# Side-chain replacements in a nanobody directed at the ASP external chaperone

A glutamate, set in a strand near several leucines and an isoleucine, brings a negative charge to the site considered here on the ASP external chaperone of Aeromonas sobria. The binder is a nanobody (VHH). All structures and binding changes come from computational prediction, and none has been measured at the bench.

Target sequence: QESVTMDGKQYSTIEVNGQTYLIPDNGSKKRVARSLDSKVPQQTLRRGDVLMQGAASPELTVSGTLLVEADDASAKALATRHGLNFKQSSGGIALLEAKPGTDLNAIATKLKSEGVNVQIELSGAEQQPK

Starting nanobody: QLQLVESGGGLVQPGGSLRLSCAASGFSPFLIYQAWVRQPHGKGLEYIAQIDIIRGTIYYSDSVKGRFTISRDNAKNTLYLQMNSLKPEDTAMYYCAKSLNGVGGGFDYKGQGTQVTVSS

Co-folded model of the target and the binder:
Amino acid sequence: QESVTMDGKQYSTIEVNGQTYLIPDNGSKKRVARSLDSKVPQQTLRRGDVLMQGAASPELTVSGTLLVEADDASAKALATRHGLNFKQSSGGIALLEAKPGTDLNAIATKLKSEGVNVQIELSGAEQQPK
Amino acid sequence: QLQLVESGGGLVQPGGSLRLSCAASGFSPFLIYQAWVRQPHGKGLEYIAQIDIIRGTIYYSDSVKGRFTISRDNAKNTLYLQMNSLKPEDTAMYYCAKSLNGVGGGFDYKGQGTQVTVSS
Repeated sequence: QESVTMDGKQYSTIEVNGQTYLIPDNGSKKRVARSLDSKVPQQTLRRGDVLMQGAASPELTVSGTLLVEADDASAKALATRHGLNFKQSSGGIALLEAKPGTDLNAIATKLKSEGVNVQIELSGAEQQPK
Repeated sequence: QLQLVESGGGLVQPGGSLRLSCAASGFSPFLIYQAWVRQPHGKGLEYIAQIDIIRGTIYYSDSVKGRFTISRDNAKNTLYLQMNSLKPEDTAMYYCAKSLNGVGGGFDYKGQGTQVTVSS
């Protein structure tokens, strides 16, 4: 787990879709003692996790959806093999939903190892205040 | 690399109409949000219309709803904005944009824009 410093703050990072994102500090008290501060690695990416492209960037939320390049039949087969829920498809792109708690980076890696072109959806539209 | 080129802007009188086009060259399969955004001189960007090409949902800002129509020609890989009942406050640089994440998630690609000026 890497960290970076921006604007005088230190952020943990995670790789998603081959790009580095910042994990915001939410201010939650996990521990006050430092003896076990690093016991929860930020290598998993789950539905509802929040990311930023930069310290001043709007927050993006992991929607739980994977975008895959596949026709309907292939996408449904992929969903069955990987425990994903086929939602819909159009134009050779399918939406496959992961169950809560699923590590989306792990599933994406597995799909890529099978030759599947895949991206993890990061949603900003639901949180677009004017 | 994906390139977006807007065209169709110009000078038009209030109440007039224009149709903007956005031609895309290159291909990127996961840019499922396709949008028109505008920037009046000296002001911030405003998303005015967006289509999710998988789910089929369309967004319009309140400022243009009922007057503007977003559409797409998949065979020509072209995004359109039909603008009717134009008002002076519609004067802006208009950009097409494509993204994985949609409104609020930033642009993965944005064109260089086409100017629309509504003035008598």

Numbering runs sequentially along each chain and follows no antibody scheme. Residues belong to the nanobody unless assigned to the target.

In the starting model, Arg55 forms a salt bridge with that glutamate, target Glu121. Phe30 lies against target Leu67, Val68, Ile93 and residues 117 to 119, while Ile54 rests on target Ser89, Ser90, Ile93 and Leu95. Each candidate is made from, and compared with, the best design so far, called the current lead.

## Ile54Val, Gly102Asn and Gly106Arg

Together, Ile54Val, Gly102Asn and Gly106Arg are predicted to stabilize the complex slightly. The shorter Val54 gives up target Ser90 but keeps the remaining packing and a backbone hydrogen bond to target Gln88. Where neither glycine had a lasting contact, Asn102 pairs its backbone with target Gly124 and Arg106 reaches target Pro58. These loop contacts may explain the gain, although no replacement is isolated. All three are carried forward.

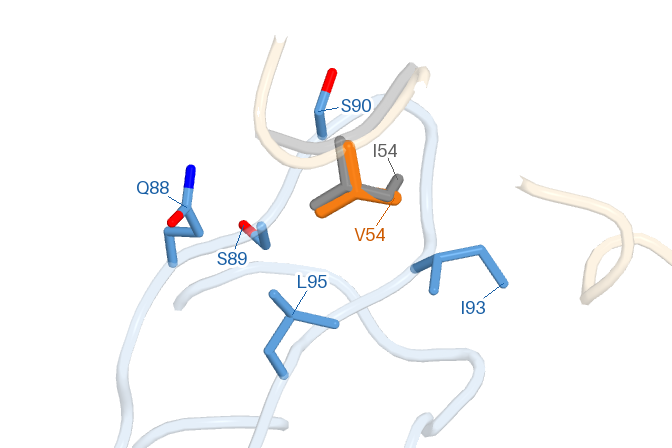
Ile54Val, with the old side chain in gray, the new one in orange, and target Gln88, Ser89, Ser90, Ile93 and Leu95 in blue. Throughout, dashed lines are the polar contacts of just the one model drawn; the text follows the consensus of the predictions, so the two can differ.

## Leu31Asn and Asn101Gln

With Leu31Asn and Asn101Gln, predicted stability is essentially unchanged. Position 31 has no persistent partner in either form. The longer Gln101 turns a glancing contact with target Tyr21 into a hydrogen bond, but Tyr59 and Arg106 lose packing, and Asp52 comes near the like-charged target Glu121. These effects may cancel, and the current lead stands.

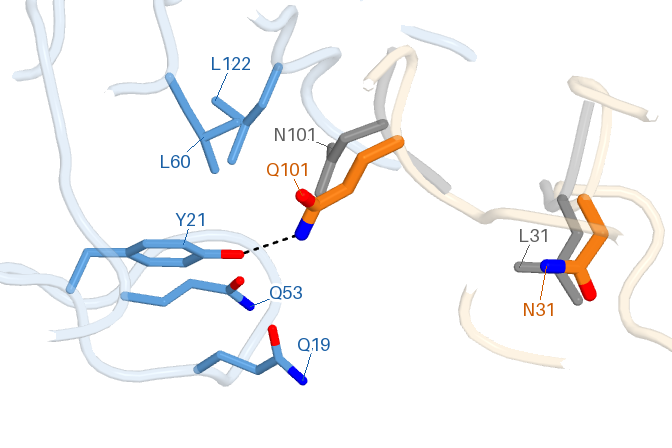
Asn101Gln and Leu31Asn, shown with target Gln19, Tyr21, Gln53, Leu60 and Leu122.

## Ile32Leu, Asn101Met and Gly105Lys

The candidate bearing Ile32Leu, Asn101Met and Gly105Lys is predicted to destabilize the complex. Met101 gains nonpolar contact with target Leu60 and Leu122, and Lys105 meets target Pro129. However, Leu32 only grazes target Leu67, on which isoleucine rested, and Phe30 loses target Ile93. Loosening this hydrophobic patch plausibly outweighs the gains, and the candidate is set aside.

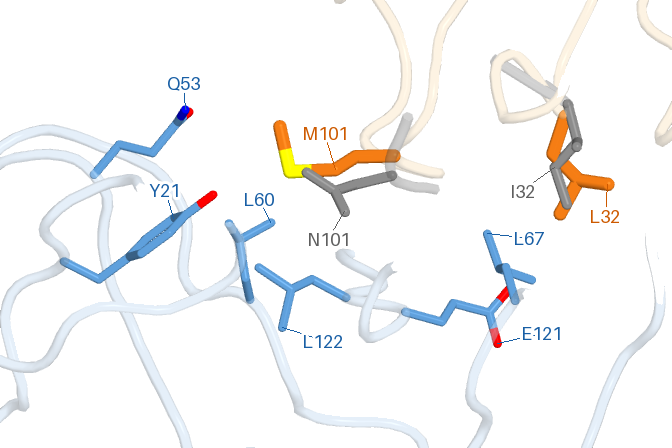
Asn101Met and Ile32Leu among target residues including Leu60, Leu67, Glu121 and Leu122.

## Leu31Asn and Gln34Met

Pairing Leu31Asn with Gln34Met is predicted to stabilize the complex. Neither position engages the target steadily, before or after, so direct contacts do not explain the result. Elsewhere, Tyr47 meets target Gln127 and Val54 regains target Ser90. Methionine might alter the nanobody's internal packing, but it is not tested alone. Both replacements enter the current lead.

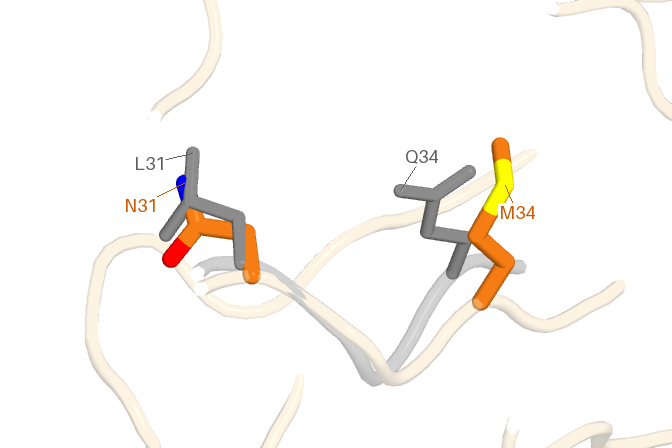
Leu31Asn and Gln34Met, with no target residue near enough to be drawn.

## Tyr33His, Gln50Tyr and Arg55Asn

Tyr33His, Gln50Tyr and Arg55Asn are predicted to destabilize the complex severely. In the current lead, Tyr33 hydrogen-bonds to target Glu121, Arg55 forms the salt bridge with it, and Gln50 lies against target Pro129. The candidate cannot be placed reliably, so its contacts are unknown. A likely cause is that both partners of the glutamate become shorter, and one loses its positive charge. None of the three is kept.

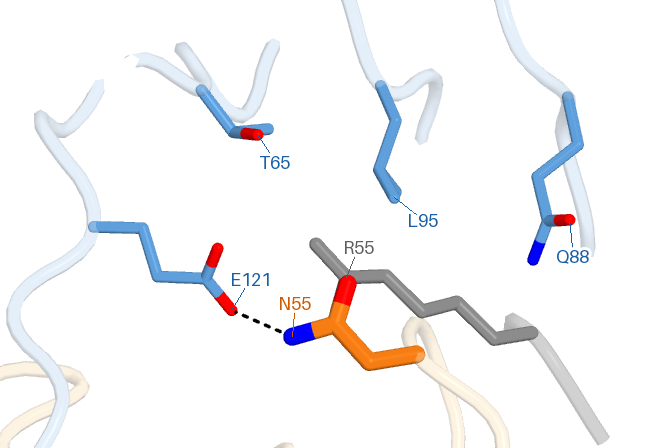
Arg55Asn, shown with target Thr65, Gln88, Leu95 and Glu121.

## Val54Ile and Gly104Ile

Introducing Val54Ile and Gly104Ile is predicted to destabilize the complex. Ile54 touches the same residues as valine. Ile104 preserves glycine's backbone hydrogen bonds to target Leu122 and Gly124 and adds packing against target Glu121 and Ser123. Tyr47 trades target Gln127 for Pro129 and Lys130, and Arg55 leaves target Gln88, but the contacts offer no clear cause. The current lead is retained.

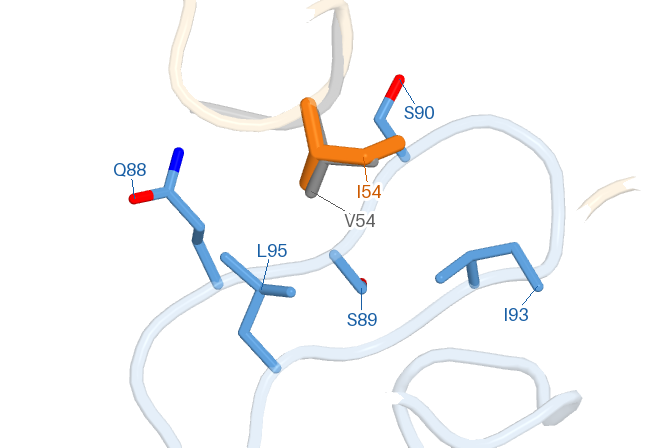
Val54Ile beside target Gln88, Ser89, Ser90, Ile93 and Leu95.

## Asn31Asp and Leu100Pro

For Asn31Asp with Leu100Pro, the prediction is a destabilized complex. Neither position holds a steady contact in either form, yet the nanobody shifts, parting Tyr47 from target Gln127 and Val54 from target Ser90. The effect is presumably indirect, through proline's restricted backbone or aspartate's added charge. Both replacements are discarded.

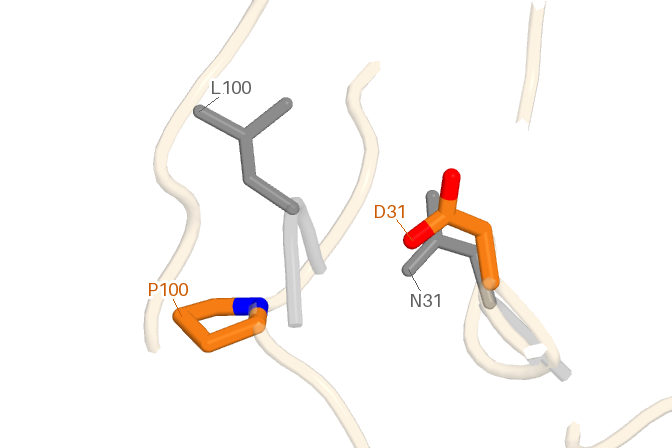
Asn31Asp and Leu100Pro, with no target residue close enough to appear.

## Asn102Tyr, Gly104Ile and Arg106Asn

The combination of Asn102Tyr, Gly104Ile and Arg106Asn is predicted to stabilize the complex by a small margin. In the current lead, the backbone of Asn102 pairs with target Leu122. Tyr102 keeps that bond and the contact with target Gln119, while exchanging target Leu67 for Asn17. Ile104 again adds packing on target Glu121 and Ser123, whereas Asn106 merely brushes target Gln53 and Leu60, which arginine engaged.

Larger side chains along an intact backbone pairing may account for the gain. Since Gly104Ile also appears in the unfavorable candidate with Val54Ile, the accompanying replacements evidently matter. This candidate becomes the current lead.

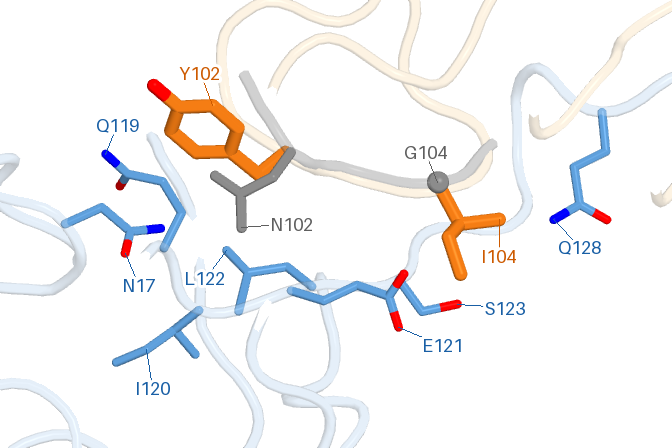
Asn102Tyr and Gly104Ile, with target residues including Asn17, Gln119, Glu121, Leu122 and Ser123.

## Tyr102Gly and Ile104Phe

Tyr102Gly and Ile104Phe are predicted neither to stabilize nor to destabilize the complex appreciably. Gly102 loses the contacts of tyrosine, while Phe104 maintains the backbone bonds to target Leu122 and Gly124. New contacts from Tyr47 and Gln50 to target Gln128 may compensate, and the ring at 102 appears dispensable in this setting. The current lead does not change.

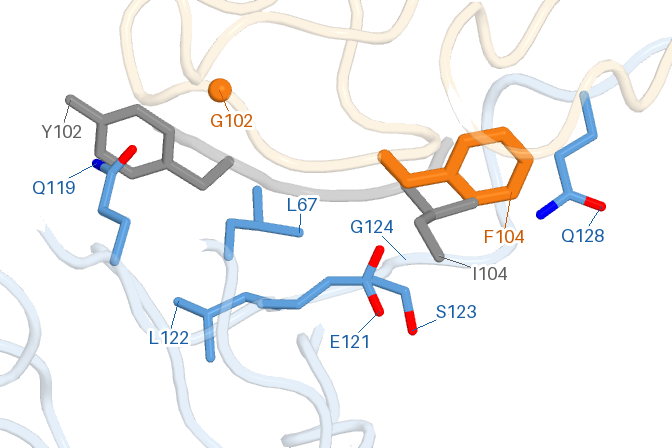
Ile104Phe and Tyr102Gly, with target residues including Gln119, Leu122, Ser123 and Gly124.

## Tyr102Asn, Ile104Arg and Asn106Gly

Predicted stability stays about level after Tyr102Asn, Ile104Arg and Asn106Gly. The pose shifts and the loop slides along the target. Asn102 takes over the backbone pairing with target Leu122 and Gly124 from position 104, while Arg104 forms a salt bridge with target Glu126 and pairs with the backbone of target Gln127. Gly106 remains marginal. One arrangement seems to substitute for the other, and the candidate is not adopted.

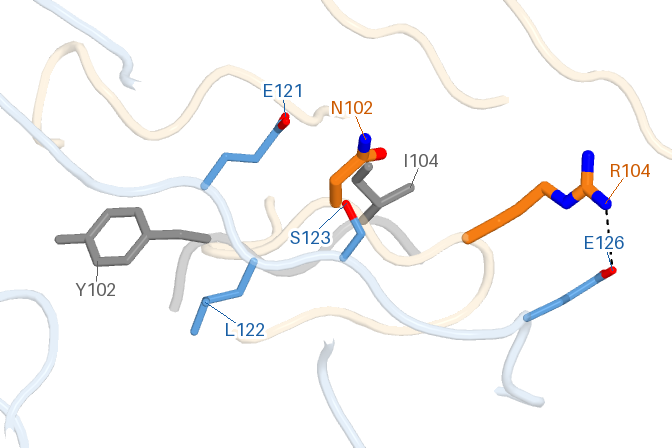
Tyr102Asn and Ile104Arg near target Glu121, Leu122, Ser123 and Glu126, with the old binder laid onto the new pose.

## Phe30Tyr and Tyr102Ser

A large destabilization is predicted for Phe30Tyr with Tyr102Ser. Tyr30 hydrogen-bonds to the backbone of target Asn117 and Val118 but loses packing on target Val68 and Glu69, and the pose moves. Ser102 bonds to the backbone of target Gly124 in place of tyrosine's contacts. Because other candidates lose Tyr102 at little cost, suspicion falls on the added hydroxyl at 30, which may fit poorly in a largely nonpolar pocket. Neither replacement is retained.

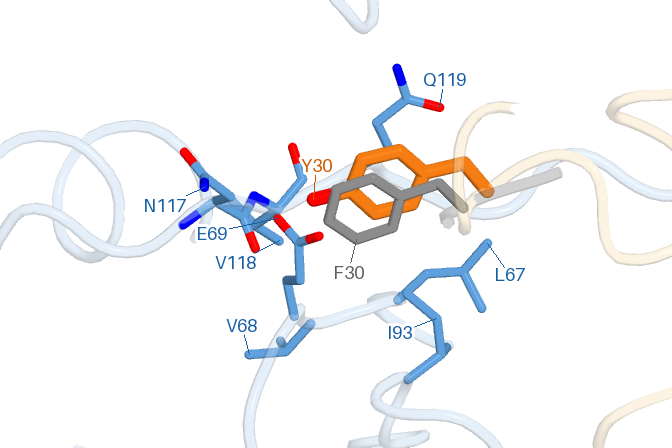
Phe30Tyr among target Leu67, Val68, Glu69, Ile93, Asn117, Val118 and Gln119.

## Tyr102Leu, Val103Asp and Ile104Tyr

Tyr102Leu, Val103Asp and Ile104Tyr are together predicted to destabilize the complex. Val103 lay against target Leu60, Leu122 and Ser123, whereas Asp103 hydrogen-bonds to target Tyr21 and Gln53. Tyr104 turns to target Gln53 and Leu60, Leu102 keeps only target Gln119, and both lose their backbone pairing. A charge in place of a nonpolar side chain may draw the loop off the target strand. The current lead is kept.

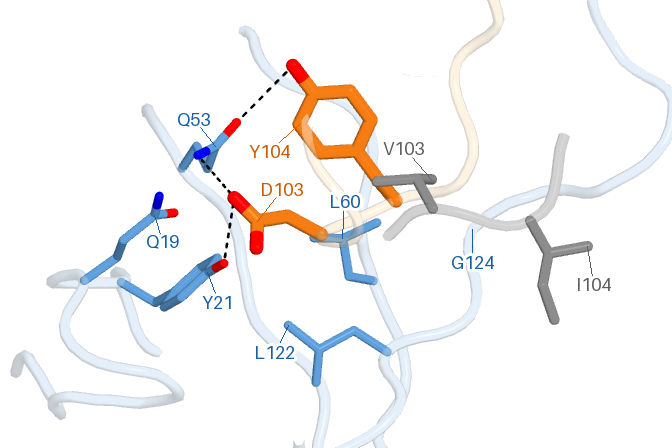
Ile104Tyr and Val103Asp near target Tyr21, Gln53, Leu60 and Leu122, with the old binder superposed on the new pose.

## Tyr102Asn, Ile104Arg and Asn106Tyr

Little change in stability is predicted from Tyr102Asn, Ile104Arg and Asn106Tyr. The loop slides again, with Asn102 pairing with target Leu122 and Gly124 and Arg104 bridging to target Glu126. Tyr106 rests on target Pro58 and Gln127, yet the otherwise identical Gly106 candidate fares similarly, suggesting that this packing adds little. The replacements are not carried forward.

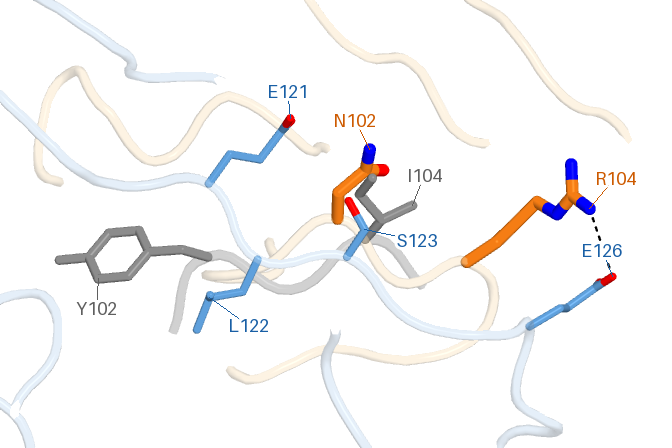
Tyr102Asn and Ile104Arg beside target Glu121, Leu122, Ser123 and Glu126, with the old binder overlaid on the new pose.

## Ile32Arg, Thr57Glu and Ile104Phe

The candidate with Ile32Arg, Thr57Glu and Ile104Phe is predicted to destabilize the complex strongly. In a shifted pose, Arg32 abandons target Leu67 for a salt bridge with target Glu121, which Tyr33 no longer contacts. Glu57 gains target Pro129, but Phe104 loses the backbone pairing and only skims target Glu126. Phe104 kept that pairing alongside Gly102, so competition by Arg32 for the glutamate is a plausible cause. The candidate is rejected.

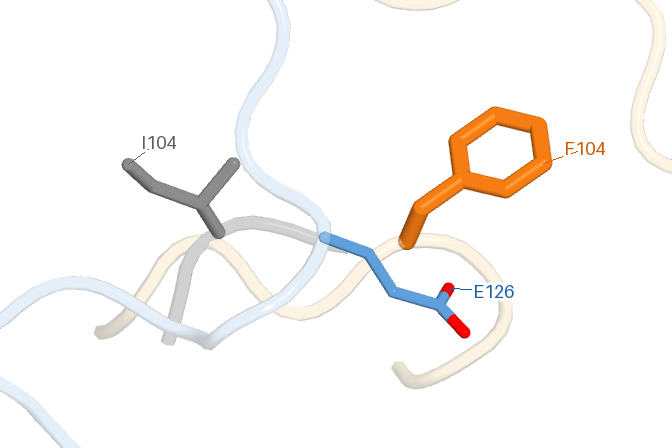
Ile104Phe and target Glu126, with the old binder laid onto the new pose.

## Pro29Asn, Ile53Thr and Arg55Tyr

Pro29Asn, Ile53Thr and Arg55Tyr are predicted to destabilize the complex greatly. Asn29 adds a hydrogen bond to target Glu69, and position 53 stays at the fringe of target Ser90. Tyr55 still lies on target Gln88 and Leu95 and bonds to target Lys87, but the salt bridge disappears and the pose shifts. As with Arg55Asn, loss of the charge pair is the likeliest explanation, though it is not isolated. The current lead remains.

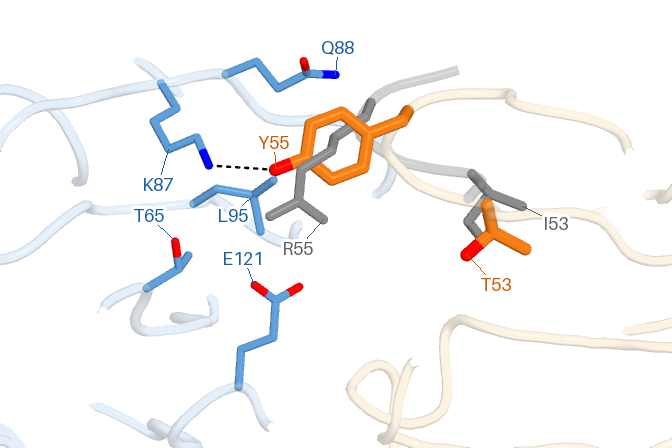
Arg55Tyr and Ile53Thr, shown with target Thr65, Lys87, Gln88, Leu95 and Glu121.

## The accumulated replacements

The best design overall is the candidate that introduces Asn102Tyr, Gly104Ile and Arg106Asn. Relative to the starting nanobody it carries Leu31Asn, Gln34Met, Ile54Val, Gly102Tyr, Gly104Ile and Gly106Asn. Its interface is modelled with confidence, and its complex is predicted to be far more stable than the original.

Final nanobody: QLQLVESGGGLVQPGGSLRLSCAASGFSPFNIYMAWVRQPHGKGLEYIAQIDIVRGTIYYSDSVKGRFTISRDNAKNTLYLQMNSLKPEDTAMYYCAKSLNYVIGNFDYKGQGTQVTVSS

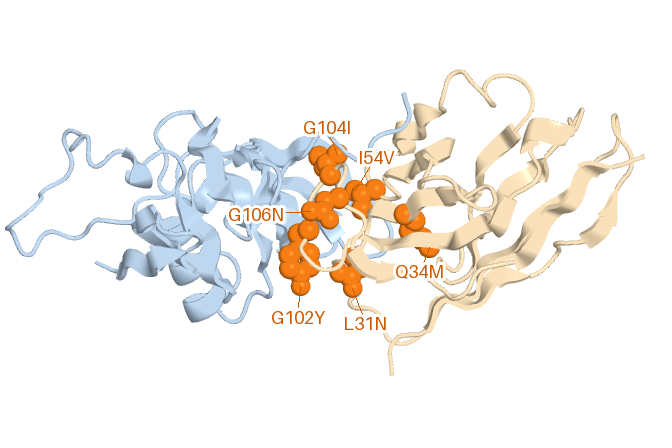
The whole final complex, with the target in pale blue, the binder in pale orange, and side chains that differ from the start as orange spheres.

## What the target asks of a binder

The predictions favor a binder that holds three regions at once, although replacements made in groups leave individual roles as inferences. At target Glu121, they favor a long positive side chain and a hydrogen-bond donor, supplied by Arg55 and Tyr33. On the hydrophobic surface of target Leu67, Ile93 and Leu95, they favor nonpolar partners: phenylalanine at 30, isoleucine at 32 and a compact valine at 54. Along target Leu122 to Gln127, they favor backbone pairing by residues 102 to 105, with a nonpolar Val103 against target Leu60 and Leu122. Side chains at 102, 104 and 106 can vary considerably when that pairing survives, and Asn31 with Met34 is favored despite making no steady contact.

The predictions argue against removing the charge at 55, adding a hydroxyl at 30, placing a charge at 32 or 103, or combining Asp31 with Pro100. In these models, new hydrogen bonds and salt bridges do not make up for loosening the hydrophobic patch, the hold on target Glu121 or the backbone pairing.